Nanobody design against a Prasinovirus GxxExxY protein

A glycine, the one residue without a side chain, sits in the middle of this site, where a helix ends and a loop leads toward a strand. The target is a GxxExxY protein from an unclassified Prasinovirus, possibly a single domain of it, and the binder is a 125-residue nanobody.

Target sequence: MADLVRDVTQAVWTALGPGYSESVYHNAMEVALRKRGVPYETERIIPVTYDGHNVGNVRADIIIDNKIVIEIKSVSRMTEQFRIQIQKYMELTGCKEGYLVNFPTTDSVVHVEYIN

Starting nanobody: DVQLVESGGGSVQAGGSLRLSCAASGKTSSLALMGWFRQAPGKEREGVAAGTTNYDIKYYADSVKGRFTVSLDNAENTVYLQMNSLKPEDTALYYCAAATESATRRRIFKVFDYWGQGTQVTVSS

Modelled complex:
């Protein structure tokens, strides 16, 4: 799975480079997954409950096989808040693997970070 | 183009096992997904299982999860379906299928363009 996410992320970055919105990279990653025969969910709405009541929703960018959550960012600086976010999404979905992906805002190296 | 040939069908008593094989030939390098469908008499054809050719990701219909296992041998361009704990309800004509792309998970069984001719599986009580 790590090889899949790294391959998809690098293929998108190699083709597009910097300068696009996060949604462009998200959509390109979906194309790259389809071309590799990988079924996926996108933009899954996950309810957050407190004492039996829905108190809000979160949205996971990409989920594969109910095992893997991928969160896509396009920022100049990664923060600990992003890691907390994906860990929370893993808890809420039951996915045991997380990949935090960043497409940099300048011509730099893409970031793929494994979270378990 | 792509040709798919199934084998391994037959008759078995409930609780038994069978293993189906499907060999792909032709322009197989374009295939990204291979899988299995089935059609019982008088019913619609339904997806059973699918697997990616390069990433070992597998998908199963709820009715067969835990009992059936799909596997792929990329060197042989062959997909297998191991069917355990068979039930009379599993009686059907089983088709091998292949696709050049996937889709979202909900549409996974709707992307298949290449089909075999089918192999019969009969499960007696």
């Amino acid at each position: 799975m790590a090889d899949l996410v790294r391959d998809v992320t690098q293929a998108v970055w190699t083709a597009l480079g910097p300068g696009y919105s996060e949604s462009v990279y998200h959509n390109a990653m979906e194309v790259a997954l389809r071309k590799r025969g990988v079924p996926y969910e996108t933009e899954r709405i996950i309810p957050v409950t407190y004492d039996g009541h829905n108190v809000g929703n979160v949205r996971a960018d990409i989920i594969i096989d109910n095992k893997i959550v991928i969160e896509i960012k396009s920022v100049s600086r990664m923060t600990e808040q992003f890691r907390i976010q994906i860990q929370k999404y893993m808890e809420l979905t039951g996915c045991k693997e997380g990949y935090l992906v960043n497409f940099p805002t300048t011509d730099s190296v893409v970031h793929v970070e494994y979270i378990n | 183009d792509v040709q798919l040939v199934e084998s391994g069908g037959g008759s078995v008593q409930a609780g038994g096992s069978l293993r189906l094989s499907c060999a792909a030939s032709g322009k197989t390098s374009s295939l990204a997904l291979m899988g299995w469908f089935r059609q019982a008499p008088g019913k619609e054809r339904e997806g059973v299982a699918a697997g990616t050719t390069n990433y070992d990701i597998k998908y199963y219909a709820d009715s067969v999860k835990g009992r059936f296992t799909v596997s792929l041998d990329n060197a042989e361009n062959t997909v297998y379906l191991q069917m355990n704990s068979l039930k009379p309800e599993d009686t059907a004509l089983y088709y091998c299928a292949a696709a050049t792309e996937s889709a979202t998970r909900r549409r996974i069984f709707k992307v298949f363009d290449y089909w075999g001719q089918g192999t019969q599986v009969t499960v007696s009580s």

The glycine is target G37. Before it come the helical R34, K35 and R36, and after it V38, P39 and Y40. Binder positions are numbered sequentially, without an antibody scheme. Every structure and every effect on binding described here comes from computation, with no experiment behind it. Each mutant is compared with the parent, the best design up to that point.

1. I57->T/S102->Y. In CDR2, I57 lies against target M1, V38 and D65. In CDR3, S102 touches target G37, V38 and P39 and hydrogen-bonds to the backbone of R34 and V38. The mutant scores far below the parent. The model cannot place it reliably; tyrosine may be too large for so close an approach to the backbone, though either edit could be responsible.

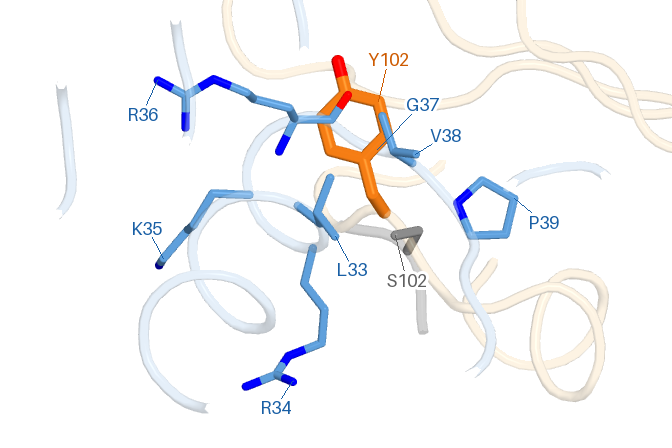
S102->Y overlaid on the parent's pose near target R34 to P39, with the old side chain gray, the new one orange and the target's residues blue. Only one of the repeated predictions is pictured each time, with dashes for its possible hydrogen bonds; the text counts only contacts that most of the models share.

2. T52->M/I108->R. T52 in CDR2 rests on target V38, and I108 in CDR3 on target P39. Together the edits score far below the parent, with no dependable binding mode. Methionine may crowd the loop, and arginine brings charge to a nonpolar contact, but their effects cannot be separated.

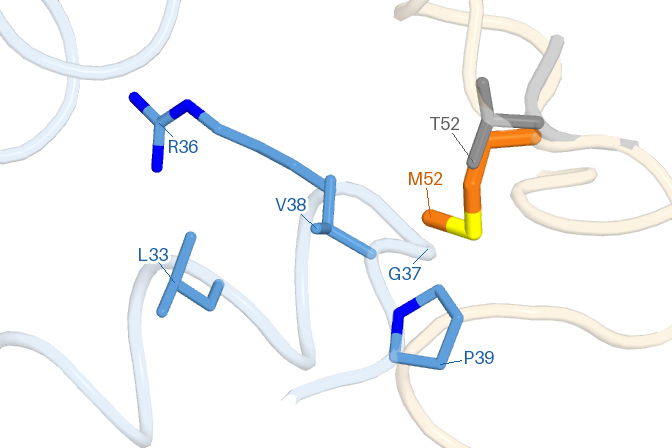
T52->M overlaid on the parent's pose beside target R36, G37, V38 and P39.

3. Y55->L. This CDR2 tyrosine contacts target L4, R36 and V38 and hydrogen-bonds to R36. Leucine scores far below it, and the complex becomes uncertain. Since this is a single edit, the likely inference is that the site needs the ring's reach, its hydroxyl, or both.

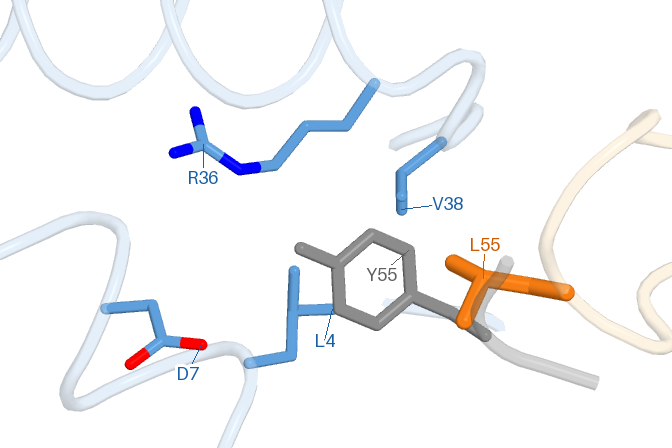
Y55->L with target L4, D7, R36 and V38.

4. A32->D/I57->W. A32 in CDR1 only grazes target K35, R36 and G37, while I57 covers target M1, V38 and D65. The result scores far below the parent and has no trustworthy pose. Aspartate might be poorly solvated beside the helix end, or tryptophan might not fit.

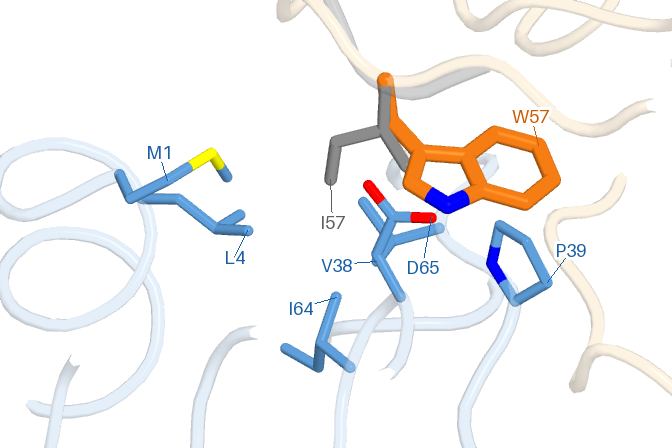
I57->W overlaid on the parent's pose near target M1, L4, V38, I64 and D65.

5. S102->T/T104->S. S102 holds the target backbone at R34 and V38, and T104 leans on target Y40. This mutant scores far below the parent, and its placement is unresolved. One methyl group is added and another removed, which suggests tight shape requirements at one or both positions.

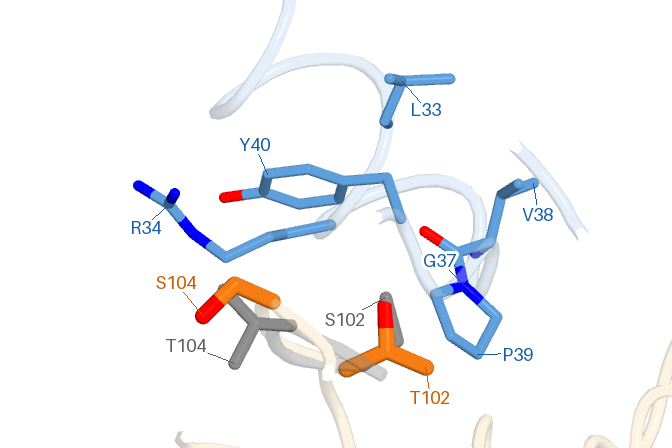
S102->T/T104->S with target R34, G37, V38, P39 and Y40.

6. I57->Y/A103->M. I57 meets target M1, V38 and D65; A103 in CDR3 skims target R34 and V38 to Y40. The pair scores far below the parent. Y57 adds contacts with target L4 and I64, and M103 stays marginal. Elsewhere, binder Y55 gains a hydrogen bond to target D7, while binder R105 loses its salt bridge with target E41. The binder may have shifted to accommodate the bulk, but the contacts do not clearly explain the drop.

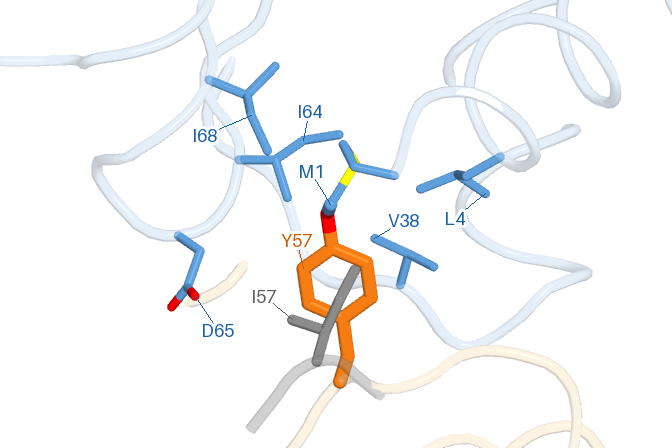
I57->Y with target M1, L4, V38, I64 and D65.

7. T52->I. The threonine touches target V38. Isoleucine scores below the parent. It spreads across target G37, V38 and P39, but binder Y55 loses its hydrogen bond to R36 and binder R105 its packing against E41. A larger side chain here probably nudges the binder out of its seat.

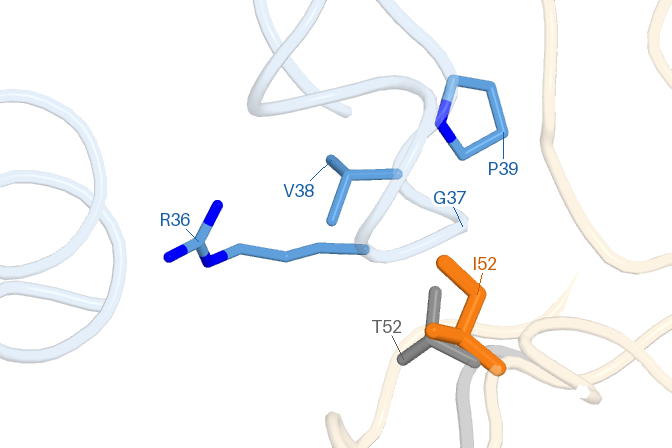
T52->I with target R36, G37, V38 and P39.

8. T104->F/I108->Y. These CDR3 residues contact target Y40 and P39, respectively. With both made aromatic, the design scores far below the parent. No credible complex emerges, perhaps because one or both rings are too large for the space along the loop.

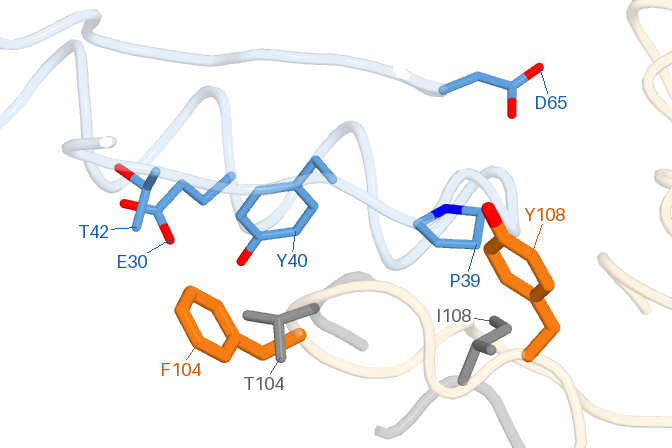
T104->F/I108->Y with target E30, P39, Y40, T42 and D65.

9. I108->L. The isoleucine sits against target P39. Leucine scores above it, and this mutant becomes the parent. L108 keeps the proline contact, binder Y55 gains a hydrogen bond to target D7, and binder I57 leaves target D65. Moving the branch point outward may let an equally nonpolar side chain settle better on the proline ring.

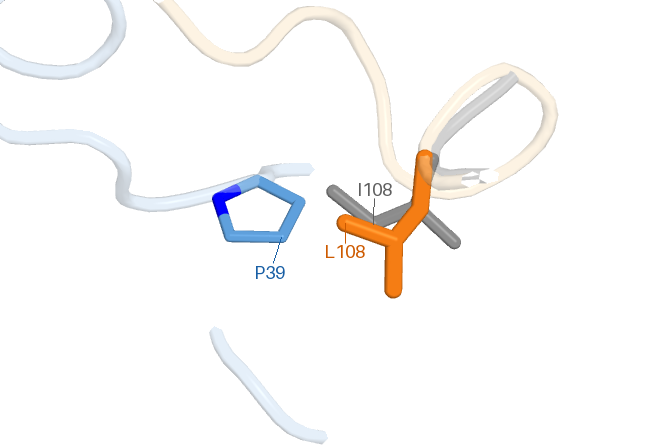
I108->L beside target P39.

10. Y55->L. In the current parent, Y55 lies against target L4 and R36 and hydrogen-bonds to D7 and R36. The mutant scores far below that parent. Leucine only brushes target L4, R36 and V38, and binder I57 loses V38. As in mutant 3, a shorter side chain without a hydroxyl seems unable to serve this mixed polar and nonpolar patch.

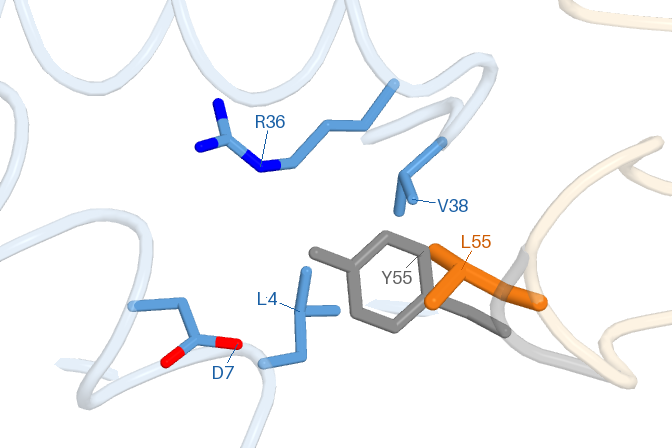
Y55->L among target L4, D7, R36 and V38.

11. S102->D/T104->V. S102 bonds to the backbone of target R34 and V38, and T104 contacts target Y40. The combination scores far below the parent and cannot be positioned with confidence. Aspartate cannot donate a side-chain hydrogen bond and may be repelled by backbone carbonyls; valine keeps threonine's shape but lacks its hydroxyl. Either could matter.

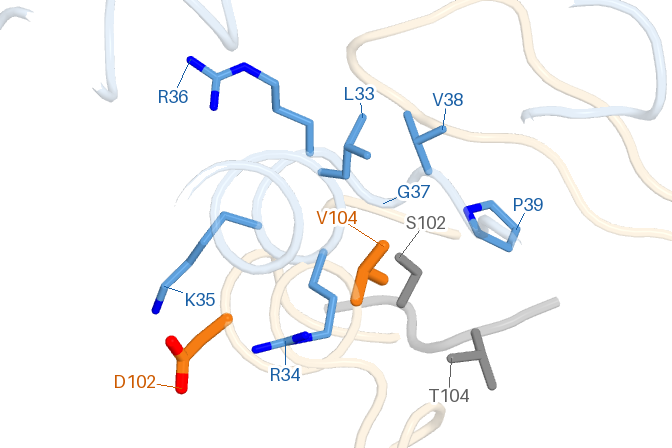
S102->D/T104->V overlaid on the parent's pose near target R34 to P39.

12. L33->I/T52->S. The binder's L33, in CDR1, touches target G37, and T52 touches target V38. The mutant scores above the parent, so both edits are carried forward. I33 makes only light contact, while S52 meets G37 and hydrogen-bonds to the backbone of R36. Binder N54 also bonds to that backbone, and I57 reaches target I64, although Y55 loses its bond to R36 and S102 its contact with P39. A smaller residue at 52 plausibly lets CDR2 approach the helix end, consistent with mutants 2 and 7, but I33 may share the credit.

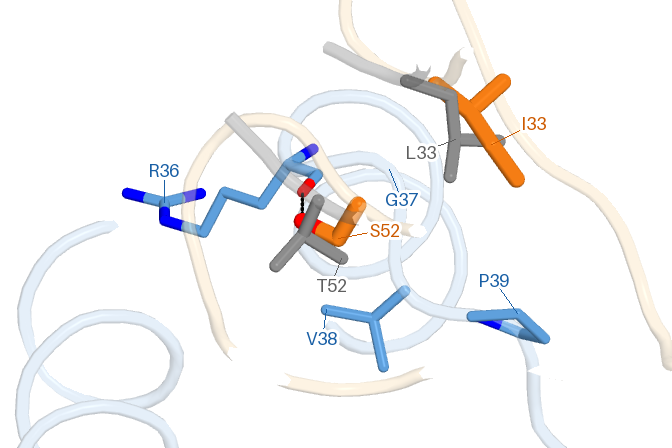
L33->I/T52->S with target R36, G37, V38 and P39.

13. K58->T/R105->T. K58 in CDR2 is at the fringe of target D65. R105 in CDR3 contacts target Y40 and E41, pairs with the Y40 backbone, forms a salt bridge with E41 and hydrogen-bonds to N66, while lying near the like-charged R44. This pair scores above the parent and replaces it. T58 remains peripheral. T105 keeps the backbone bond and fits against P39, Y40 and E41, while binder E101 loses a salt bridge with target R34. Closer packing and relief of repulsion may outweigh the lost polar contacts, though neither edit is tested alone.

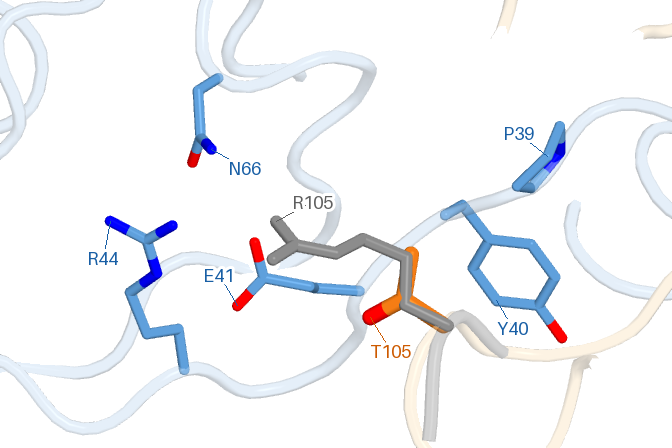
R105->T with target P39, Y40, E41, R44 and N66.

14. D56->Y. This CDR2 aspartate has only a glancing contact with target M1. Tyrosine scores far below the parent, leaving the pose in doubt. The contacts offer no explanation; aspartate may help shape the binder's own loop.

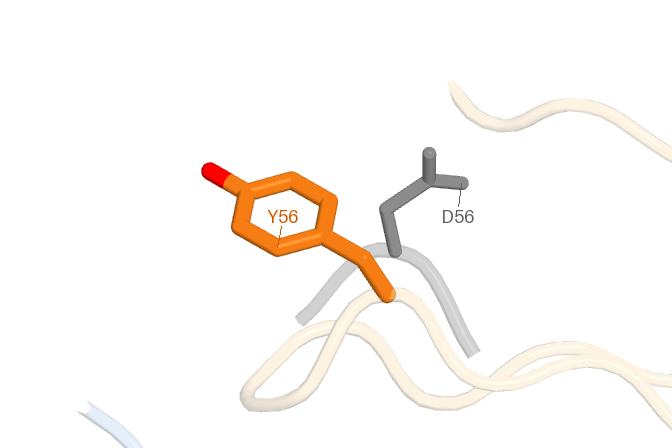
D56->Y overlaid on the parent's pose, with no target residue close enough to be drawn.

15. E101->W. In CDR3, E101 lies along target R34 and K35 and forms a salt bridge with K35. The mutant scores far below the parent. W101 retains only R34, and binder S52 and N54 both lose their bonds to the R36 backbone. The lost charge and added bulk probably unsettle the grip on this basic helix end.

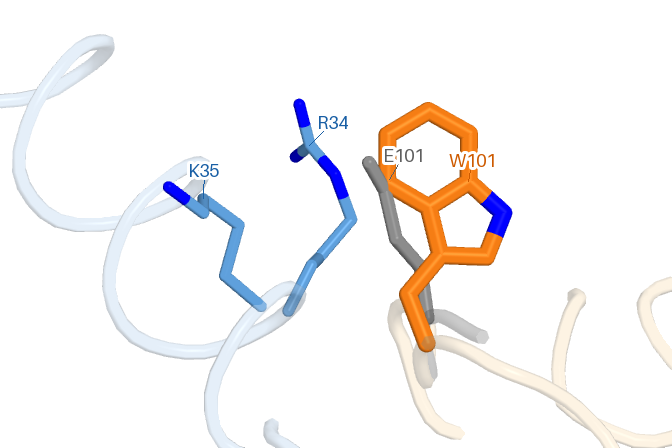
E101->W beside target R34 and K35.

16. E101->D/A103->W. E101 pairs with target K35, and A103 lightly meets target R34 and V38 to Y40. These edits score far below the parent, and no reliable pose is found. Aspartate keeps the charge but may fall short of the lysine, or tryptophan may crowd the loop.

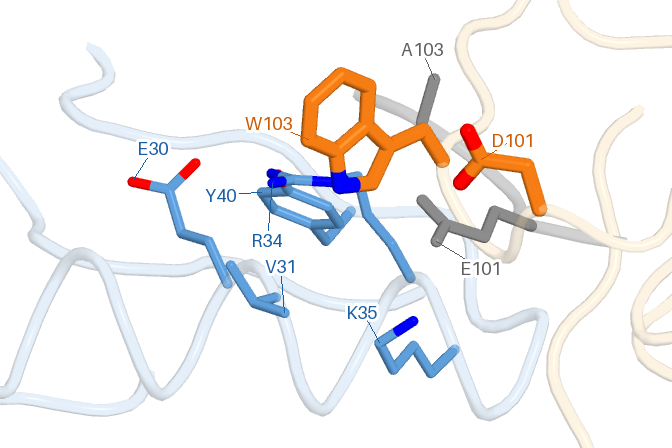
E101->D/A103->W overlaid on the parent's pose near target E30, R34, K35 and Y40.

17. S102->D/T104->V. S102 still bonds to the backbone of target R34 and V38, and T104 still rests on target Y40. As in mutant 11, the pair scores far below the parent, with no settled placement. The intervening edits apparently make it no easier to accommodate.

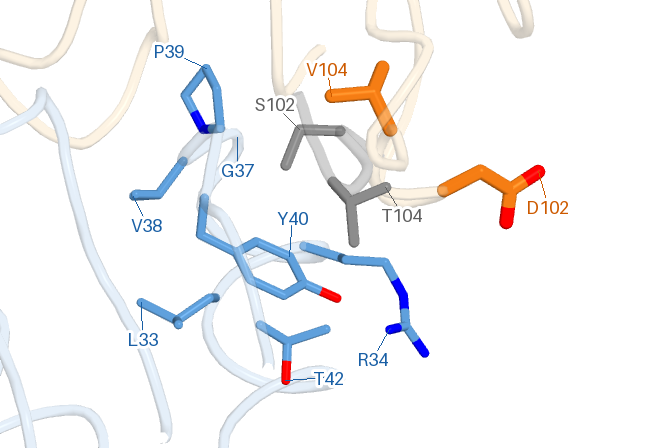
S102->D/T104->V overlaid on the parent's pose near target R34, G37, V38, P39 and Y40.

The best design overall is mutant 13, which carries L33->I/T52->S/K58->T/R105->T/I108->L. It scores far above the starting nanobody, and its interface is predicted with confidence.

Final sequence: DVQLVESGGGSVQAGGSLRLSCAASGKTSSLAIMGWFRQAPGKEREGVAAGSTNYDITYYADSVKGRFTVSLDNAENTVYLQMNSLKPEDTALYYCAAATESATTRRLFKVFDYWGQGTQVTVSS

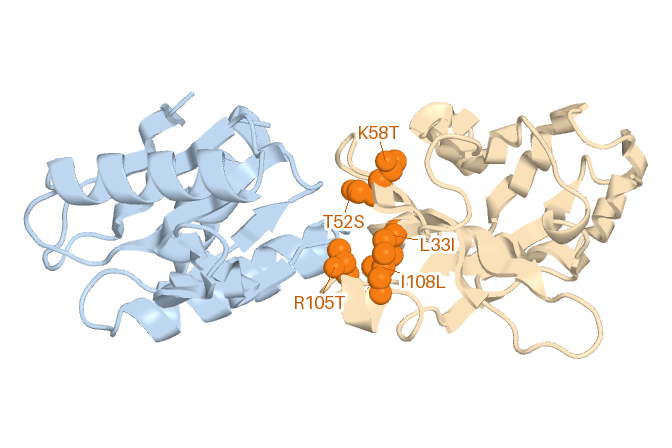
The final complex, with the target pale blue, the binder pale orange and side chains that differ from the start as orange spheres.

The predictions favor a binder that follows the target's exposed backbone from R34 to Y40 with small polar residues. Binder S52 and N54 bond to the R36 backbone, S102 to that of R34 and V38, and T105 to that of Y40, with T104 resting alongside. Around these, the models prefer tyrosine at 55 for target L4, D7 and R36, and glutamate at 101 for target K35. Nonpolar contacts complete the interface, with binder I57 on target M1, V38 and I64, and binder L108 and Y59 on target P39.

The predictions argue against enlarging binder position 52, putting leucine at 55, tyrosine at 56 or tryptophan at 101. Bulky residues at 57, 102 to 104 and 108, and aspartate at 102, also look unfavorable, though they appear only in paired edits. A salt bridge to target E41 seems dispensable, and a close fit around G37 appears to count for more than extra contacts from larger side chains.